# Mutational analysis of a minibinder against a succinyl-transferase hexapeptide repeat

The target is the hexapeptide repeat of succinyl-transferase from Alicyclobacillus hesperidum.

Target sequence: MGLRVRYYFESILSWVIITYLKKKGATIGEGVRFRGFPRLRLTDFPLLTIGEGTEIDEDVLIWQGGQSPIHIGRNCYIGIGTIINSSAGMMLEIGDNTLVGAYCVVQNNNHGINRGKLIRLQDNVGKPLVIGRDCWLGAHVCVLGGASIGDGAVVGAQSLVNRPVEPFTVVGGVPARVLKLRG

Starting binder: MRVRKRYRRGVNPDTPDVLELIIEDPELADDLLEIFSDGDPDPSPGDFRYSGVNIFYEDGEKYVRYTFKRRRR

All structures and effects on binding are computed predictions, plausible estimates rather than measurements.

1. Within the binder, the Met1Leu, Glu20Met and Leu28Phe mutations are predicted to decrease affinity. Leu1 keeps its contact with target Phe37, and Phe28 reaches target Tyr20 as well as Phe37. However, binder Ile23 leaves Phe37 and Asp31 loses its salt bridge to target Lys24, so the larger ring may displace its neighbours.

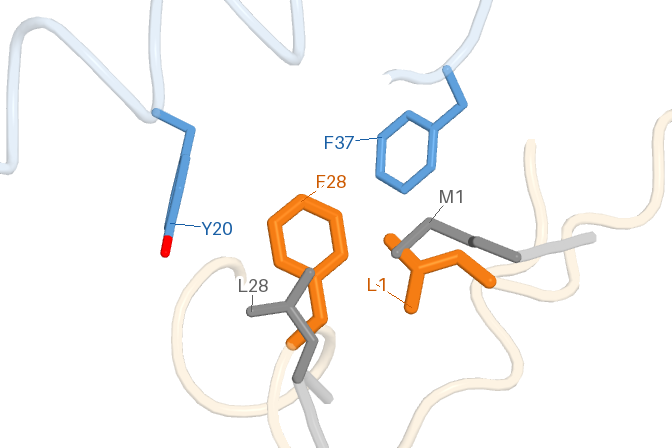
Leu28Phe and Met1Leu beside target Tyr20 and Phe37, with old side chains gray, new ones orange and target residues blue. Only one of the repeated predictions is pictured each time, with dashes for its possible hydrogen bonds; the description keeps to bonds found in a majority of the models.

2. The predicted interface for Lys5Leu, Gly39Glu and Asp42Glu is far worse than that of the running best. Leu5 still meets target Phe9 and Glu42 keeps the backbone hydrogen bond to target Trp15, but binder Tyr7 and Asp31 lose contacts. These modest changes hardly explain the drop, though replacing a flexible glycine could strain the loop.

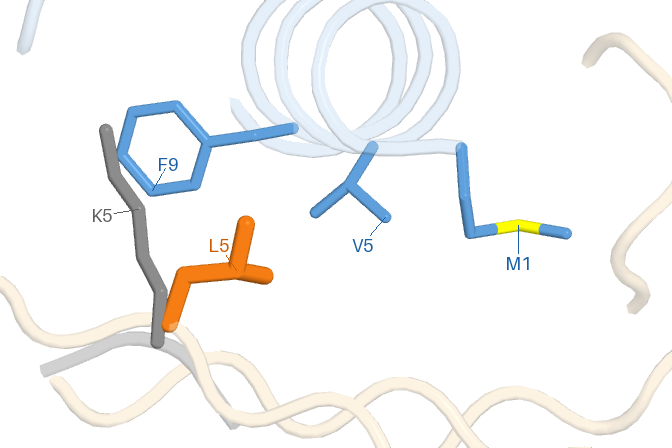
Lys5Leu with target Met1, Val5 and Phe9.

3. The binder bearing Lys5Ala, Asp31Lys and Phe68Arg is expected to engage the target far less tightly than the running best, and has no reliable placement. Lys31 puts a positive charge where aspartate paired with target Lys24, while Arg68 replaces a ring lying against target Ile12 and Trp15. Either could be costly, as could shortening the side chain beside target Phe9.

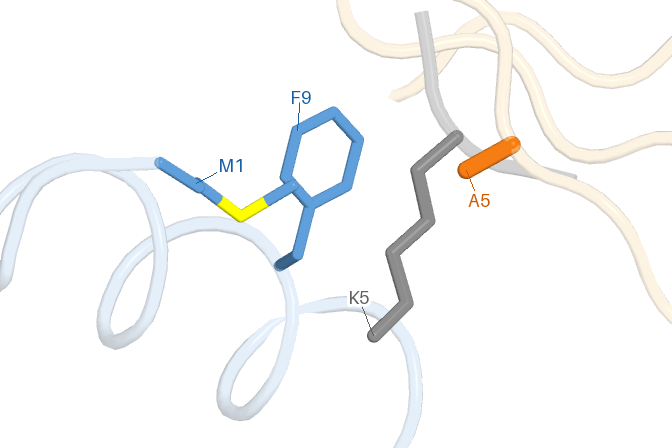
Lys5Ala, superposed on the earlier pose, with target Met1 and Phe9.

4. Together, Leu21Ile, Pro43Phe and Phe48Trp leave predicted affinity essentially unchanged, so the running best stays. On the second strand, Ile21 retains target Phe9 and Ile12 but loses Leu13. In the loop, Phe43 exchanges a backbone hydrogen bond to target Trp15 for packing against Ser11, Ile12 and Trp15. Trp48 remains on target Tyr8. Gains and losses may cancel.

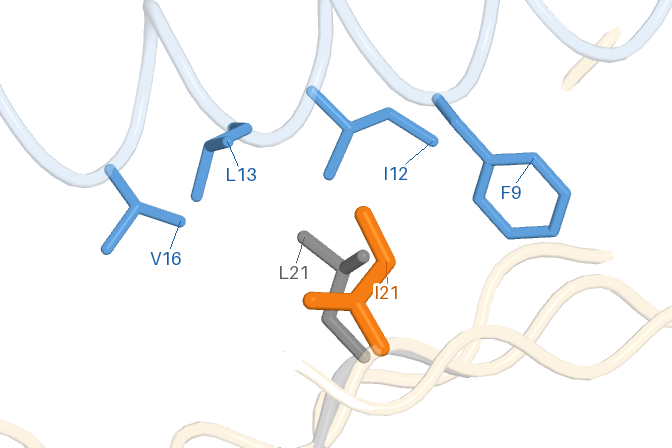
Leu21Ile with target Phe9, Ile12, Leu13 and Val16.

5. For Lys5Arg, Leu19Ile and Arg70Gln, the modelled interface is worse than that of the running best. Arg5 keeps target Phe9, Ile19 keeps target Tyr8, Phe9 and Ile12, and Gln70 gives up only a glancing contact with Tyr8. Binder Tyr7 slips off Phe9 and Asp31 loses its hydrogen bond to target Tyr20, but the contacts offer no clear cause.

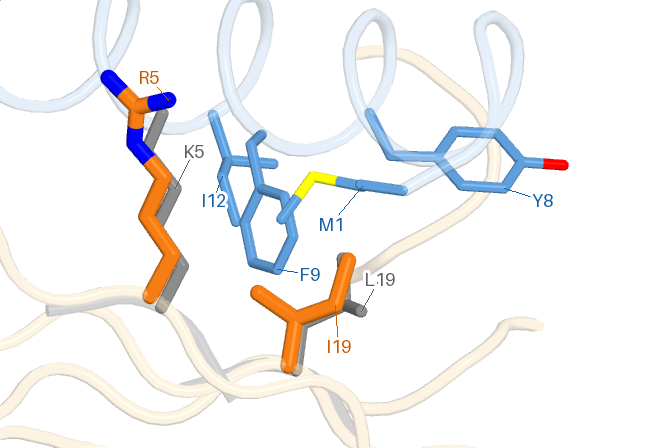
Leu19Ile and Lys5Arg with target Met1, Tyr8, Phe9 and Ile12.

6. With Lys5Glu, Glu20Asp and Tyr66Leu, the binder is predicted to engage the target about as tightly as the running best, which is retained. Glu5 rests against target Phe9 as lysine did, suggesting that this contact needs no positive charge. Asp20 remains peripheral, and Leu66 takes over the contact with target Val16, which apparently does not require a ring.

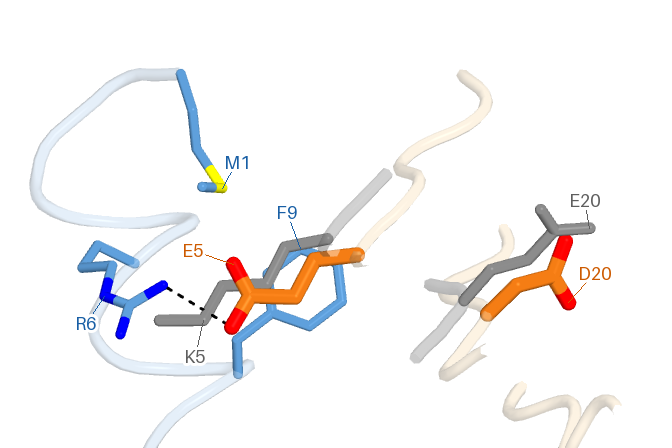
Lys5Glu and Glu20Asp with target Met1, Arg6 and Phe9.

7. Introducing Leu32Met, Pro41Val and Phe68Tyr lowers the computed affinity. Met32 and Val41 preserve their contacts with target Tyr20 and Trp15, respectively. Tyr68, on the fourth strand, keeps target Ile12 but loses Trp15, while binder Leu19 loses Ile12 and Leu21 loses target Phe9. The added hydroxyl may fit poorly in this nonpolar patch.

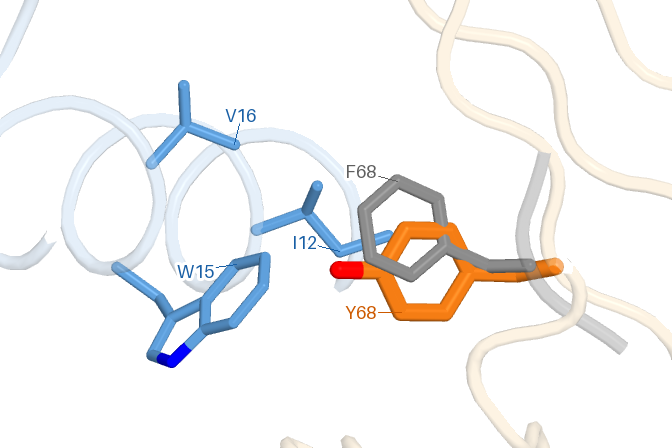
Phe68Tyr with target Ile12, Trp15 and Val16.

8. The interface predicted for Pro41Tyr, Tyr57Glu and Tyr66Phe is better than that of the running best, and all three are carried forward. Tyr41 replaces proline against target Trp15, offering a broader aromatic surface, and neighbouring Asp40 gains a salt bridge and a backbone hydrogen bond to target Lys23. Phe66 meets the nonpolar target Val16 without a hydroxyl, while position 57 makes no lasting contact before or after. The loop changes could explain the gain, but no mutation is tested alone.

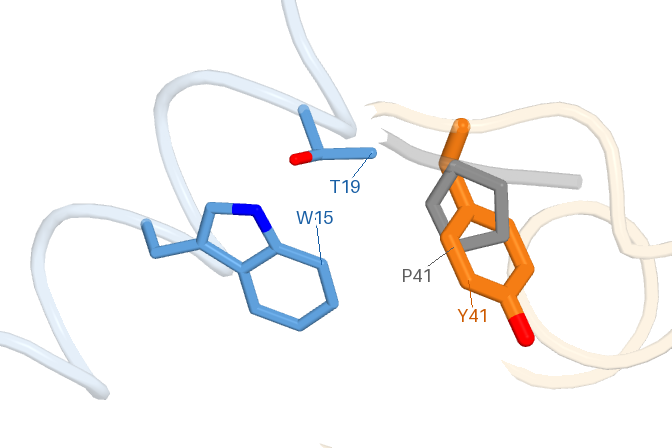
Pro41Tyr with target Trp15 and Thr19.

9. A binder carrying Leu21Gln, Ile23Phe and Asp40Ala is expected to bind far less tightly than the running best, and it docks differently. Gln21 abandons target Phe9, Ile12 and Leu13 and hydrogen-bonds to the backbone of target Leu40. Phe23 loses target Phe37, and Ala40 loses Lys23. A polar amide probably suits the original hydrophobic site poorly, and alanine cannot form the salt bridge.

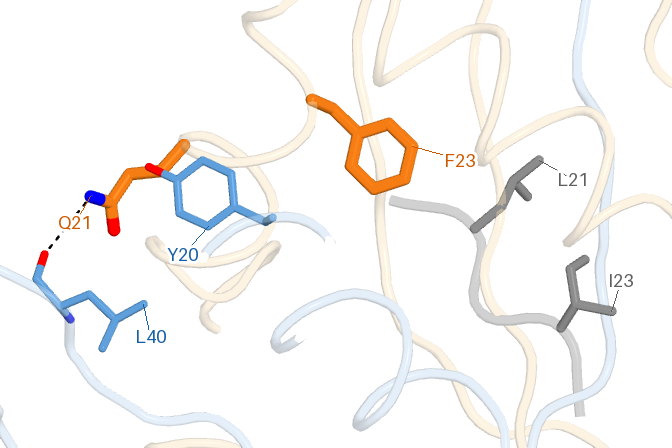
Leu21Gln and Ile23Phe, with the old binder superposed on the new pose, beside target Tyr20 and Leu40.

10. The Ile23Val, Asp25Gly and Phe36Asn mutations sharply decrease predicted affinity, leaving no dependable model of the complex. Phe36, on the binder's helix, had covered target Trp15, Val16 and Thr19, a surface that a small polar asparagine is unlikely to fill. Val23 also shortens the side chain that met target Phe37, whereas Asp25 had no stable contact to lose.

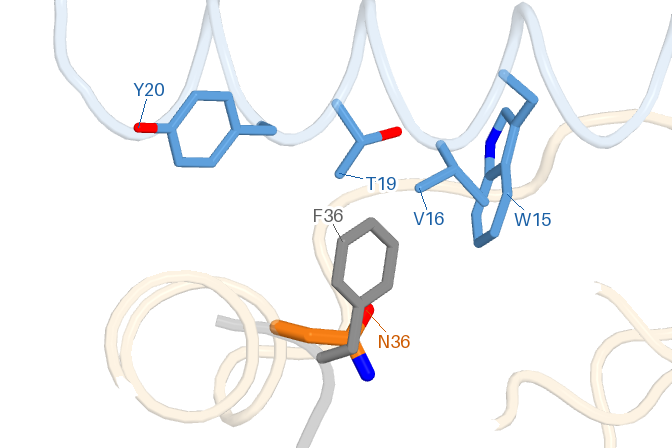
Phe36Asn, superposed on the earlier pose, with target Trp15, Val16, Thr19 and Tyr20.

11. The computed interface for Met1Trp, Leu21Trp and Asp47Met falls below that of the running best. Trp1 spreads from target Phe37 onto Val16, Ile17, Tyr20 and Leu40, and Trp21 adds Val16 and Phe37 to the partners leucine had. Met47 stays on target Tyr8 without the hydrogen bond. Meanwhile, binder Tyr7, Leu19 and Phe66 lose Phe9, Ile12 and Val16, respectively, suggesting that the bulky rings disrupt existing packing.

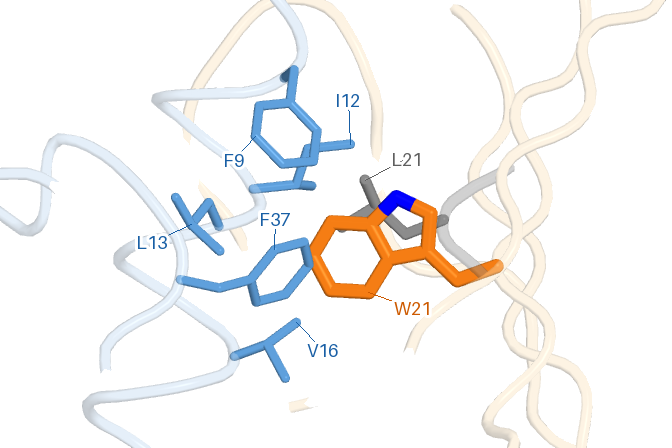
Leu21Trp with target Phe9, Ile12, Leu13, Val16 and Phe37.

12. The binder bearing Val3Ile, Asp31Glu and Asn54Glu is predicted to engage the target more tightly than the running best, and replaces it. On the first strand, the larger Ile3 reaches target Leu13 as well as Phe37. On the helix, the longer Glu31 keeps the salt bridge to target Lys24 and packs against both that residue and Tyr20. Position 54 stays clear of the target. Slightly greater reach with unchanged chemistry may account for the gain.

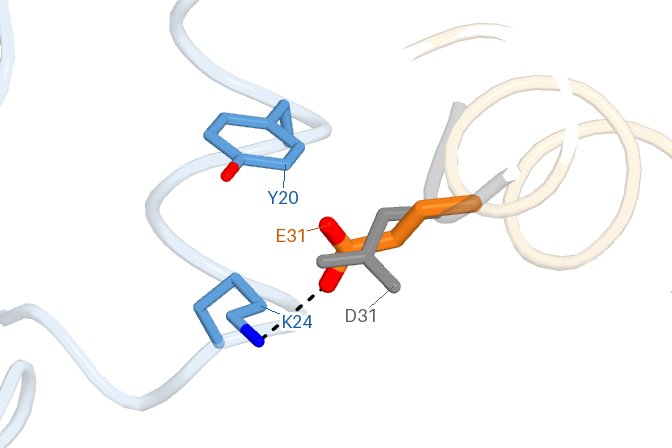
Asp31Glu with target Tyr20 and Lys24.

13. Within the binder, Leu19Val, Asp47Glu and Phe66Tyr greatly reduce predicted affinity, and the docking becomes uncertain. Tyr66 merely restores the starting residue beside target Val16, and Glu47 keeps the charge beside target Tyr8. Val19 is therefore the likeliest cause, since it may be too short to span target Tyr8, Phe9 and Ile12 as leucine does.

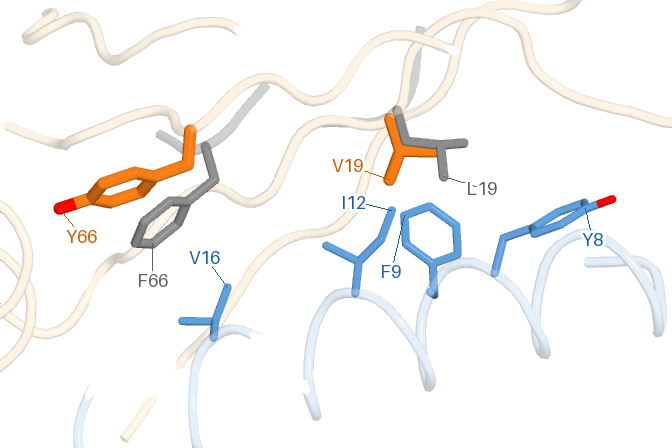
Leu19Val and Phe66Tyr with target Tyr8, Phe9, Ile12 and Val16.

14. For Ile3Glu, Leu19Phe and Arg70Lys, the modelled interface is much poorer than that of the running best. Glu3 trades packing on target Leu13 and Phe37 for a salt bridge to target Arg39. Phe19 retains only target Tyr8, which Lys70 also meets. Binder Met1 and Lys5 lose their partners, and Tyr7 shifts toward target Phe37. The new charge pair apparently cannot replace the lost hydrophobic fit.

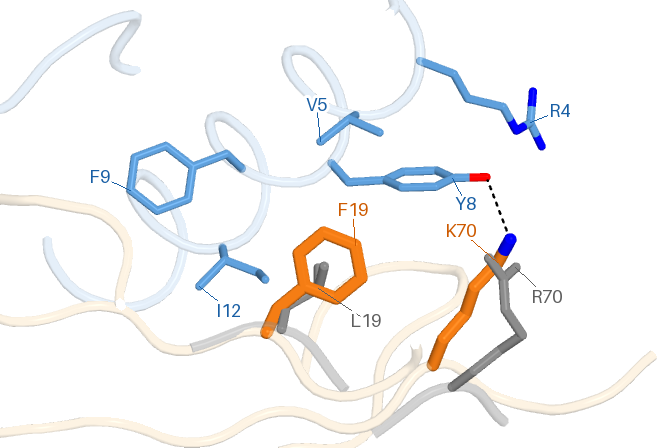
Leu19Phe and Arg70Lys with target Arg4, Val5, Tyr8, Phe9 and Ile12.

15. With Tyr7Lys, Phe36Tyr and Tyr41Arg, the binder is expected to hold the target far less tightly than the running best, and no trustworthy pose emerges. Charged side chains replace the rings that lay against target Val5 and Phe9 (position 7) and Trp15 (position 41). Tyr36 also brings a hydroxyl toward target Trp15, Val16 and Thr19. Each mutation adds polarity at a packing site, so any could contribute.

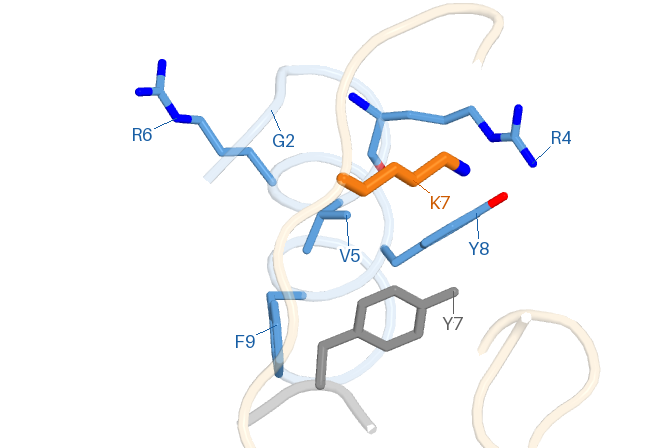
Tyr7Lys, superposed on the earlier pose, with target residues including Val5, Tyr8 and Phe9.

16. Combining Lys5Glu, Leu21Ile and Phe48Trp decreases predicted affinity. Glu5 and Ile21 keep their predecessors' contacts, and Trp48 adds target Ile12 to Tyr8. Elsewhere, binder Leu28 leaves target Phe37, Asp47 leaves Tyr8, and Asp40 loses its salt bridge to target Lys23. Each mutation appeared in a neutral mutant (4 or 6), so tolerance seems to depend on the surrounding sequence.

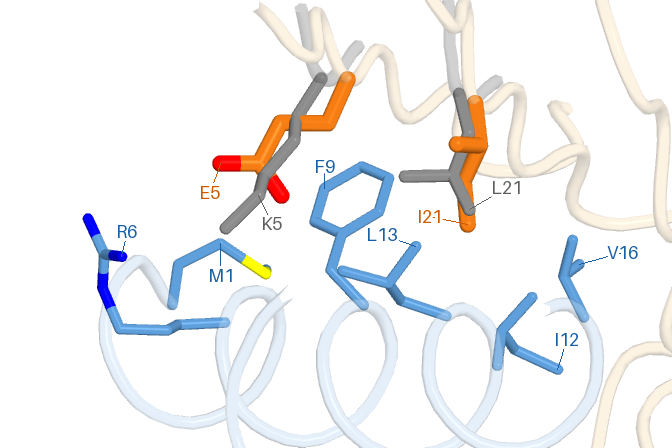
Leu21Ile and Lys5Glu with target residues including Arg6, Phe9, Ile12 and Leu13.

17. The predicted interface for Glu31Asp, Ile35Val and Ser44Asp roughly equals that of the running best, which is kept. Asp31 still pairs with target Lys24 and hydrogen-bonds to Tyr20, suggesting that either acid serves here. Val35 retains target Tyr20 and Lys23. Asp44 only grazes target Trp15 and Asp40 loses its salt bridge, perhaps offset by new packing from binder Tyr41 and Pro45.

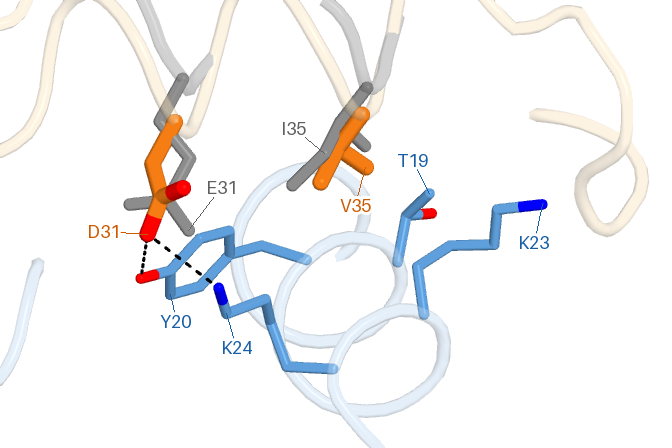
Ile35Val and Glu31Asp with target Thr19, Tyr20, Lys23 and Lys24.

The best design overall is mutant 12, which carries Val3Ile, Asp31Glu, Pro41Tyr, Asn54Glu, Tyr57Glu and Tyr66Phe. Its interface is modelled with confidence and predicted to be far better than the starting one.

Final binder: MRIRKRYRRGVNPDTPDVLELIIEDPELADELLEIFSDGDYDPSPGDFRYSGVEIFEEDGEKYVRFTFKRRRR

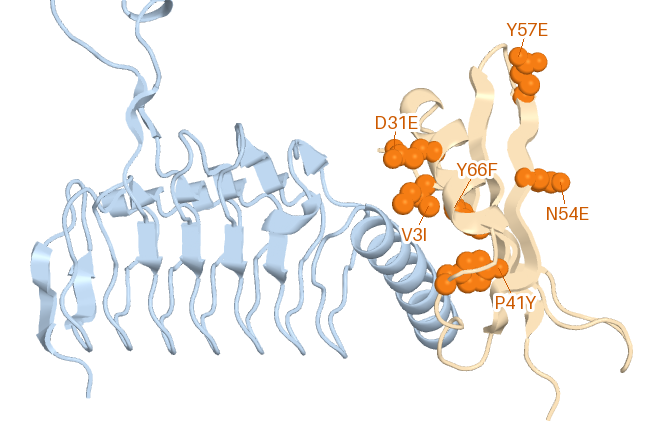
The final complex, with the target pale blue, the binder pale orange and side chains differing from the start as orange spheres.

Because mutations come in groups, the preferences at single positions remain inferences. The predictions favor a close hydrophobic fit along the target's helical surface. Binder Leu19 and Leu21 cover target Tyr8, Phe9, Ile12 and Leu13, supported by Tyr7 and Phe48. Leucine looks preferable at 19, while 21 sometimes accepts isoleucine. Around target Trp15 and Val16, the predictions favor phenylalanine at binder positions 36 and 68, tyrosine at 41 and a nonpolar residue at 66. Target Phe37 is served by the nonpolar Met1, Ile3 and Leu28, and target Tyr20 by binder Leu32 and an aliphatic residue at 35.

At the charged edge, the predictions favor acids: either aspartate or glutamate at binder position 31 for target Lys24, and Asp38, Asp40 and Asp42 for target Lys23 and Lys22. They disfavor a positive charge at 31, polar replacements at 3, 7, 21, 36 and 68, arginine at 41, and bulky rings at 19 and 21, where added size accompanies the loss of existing contacts.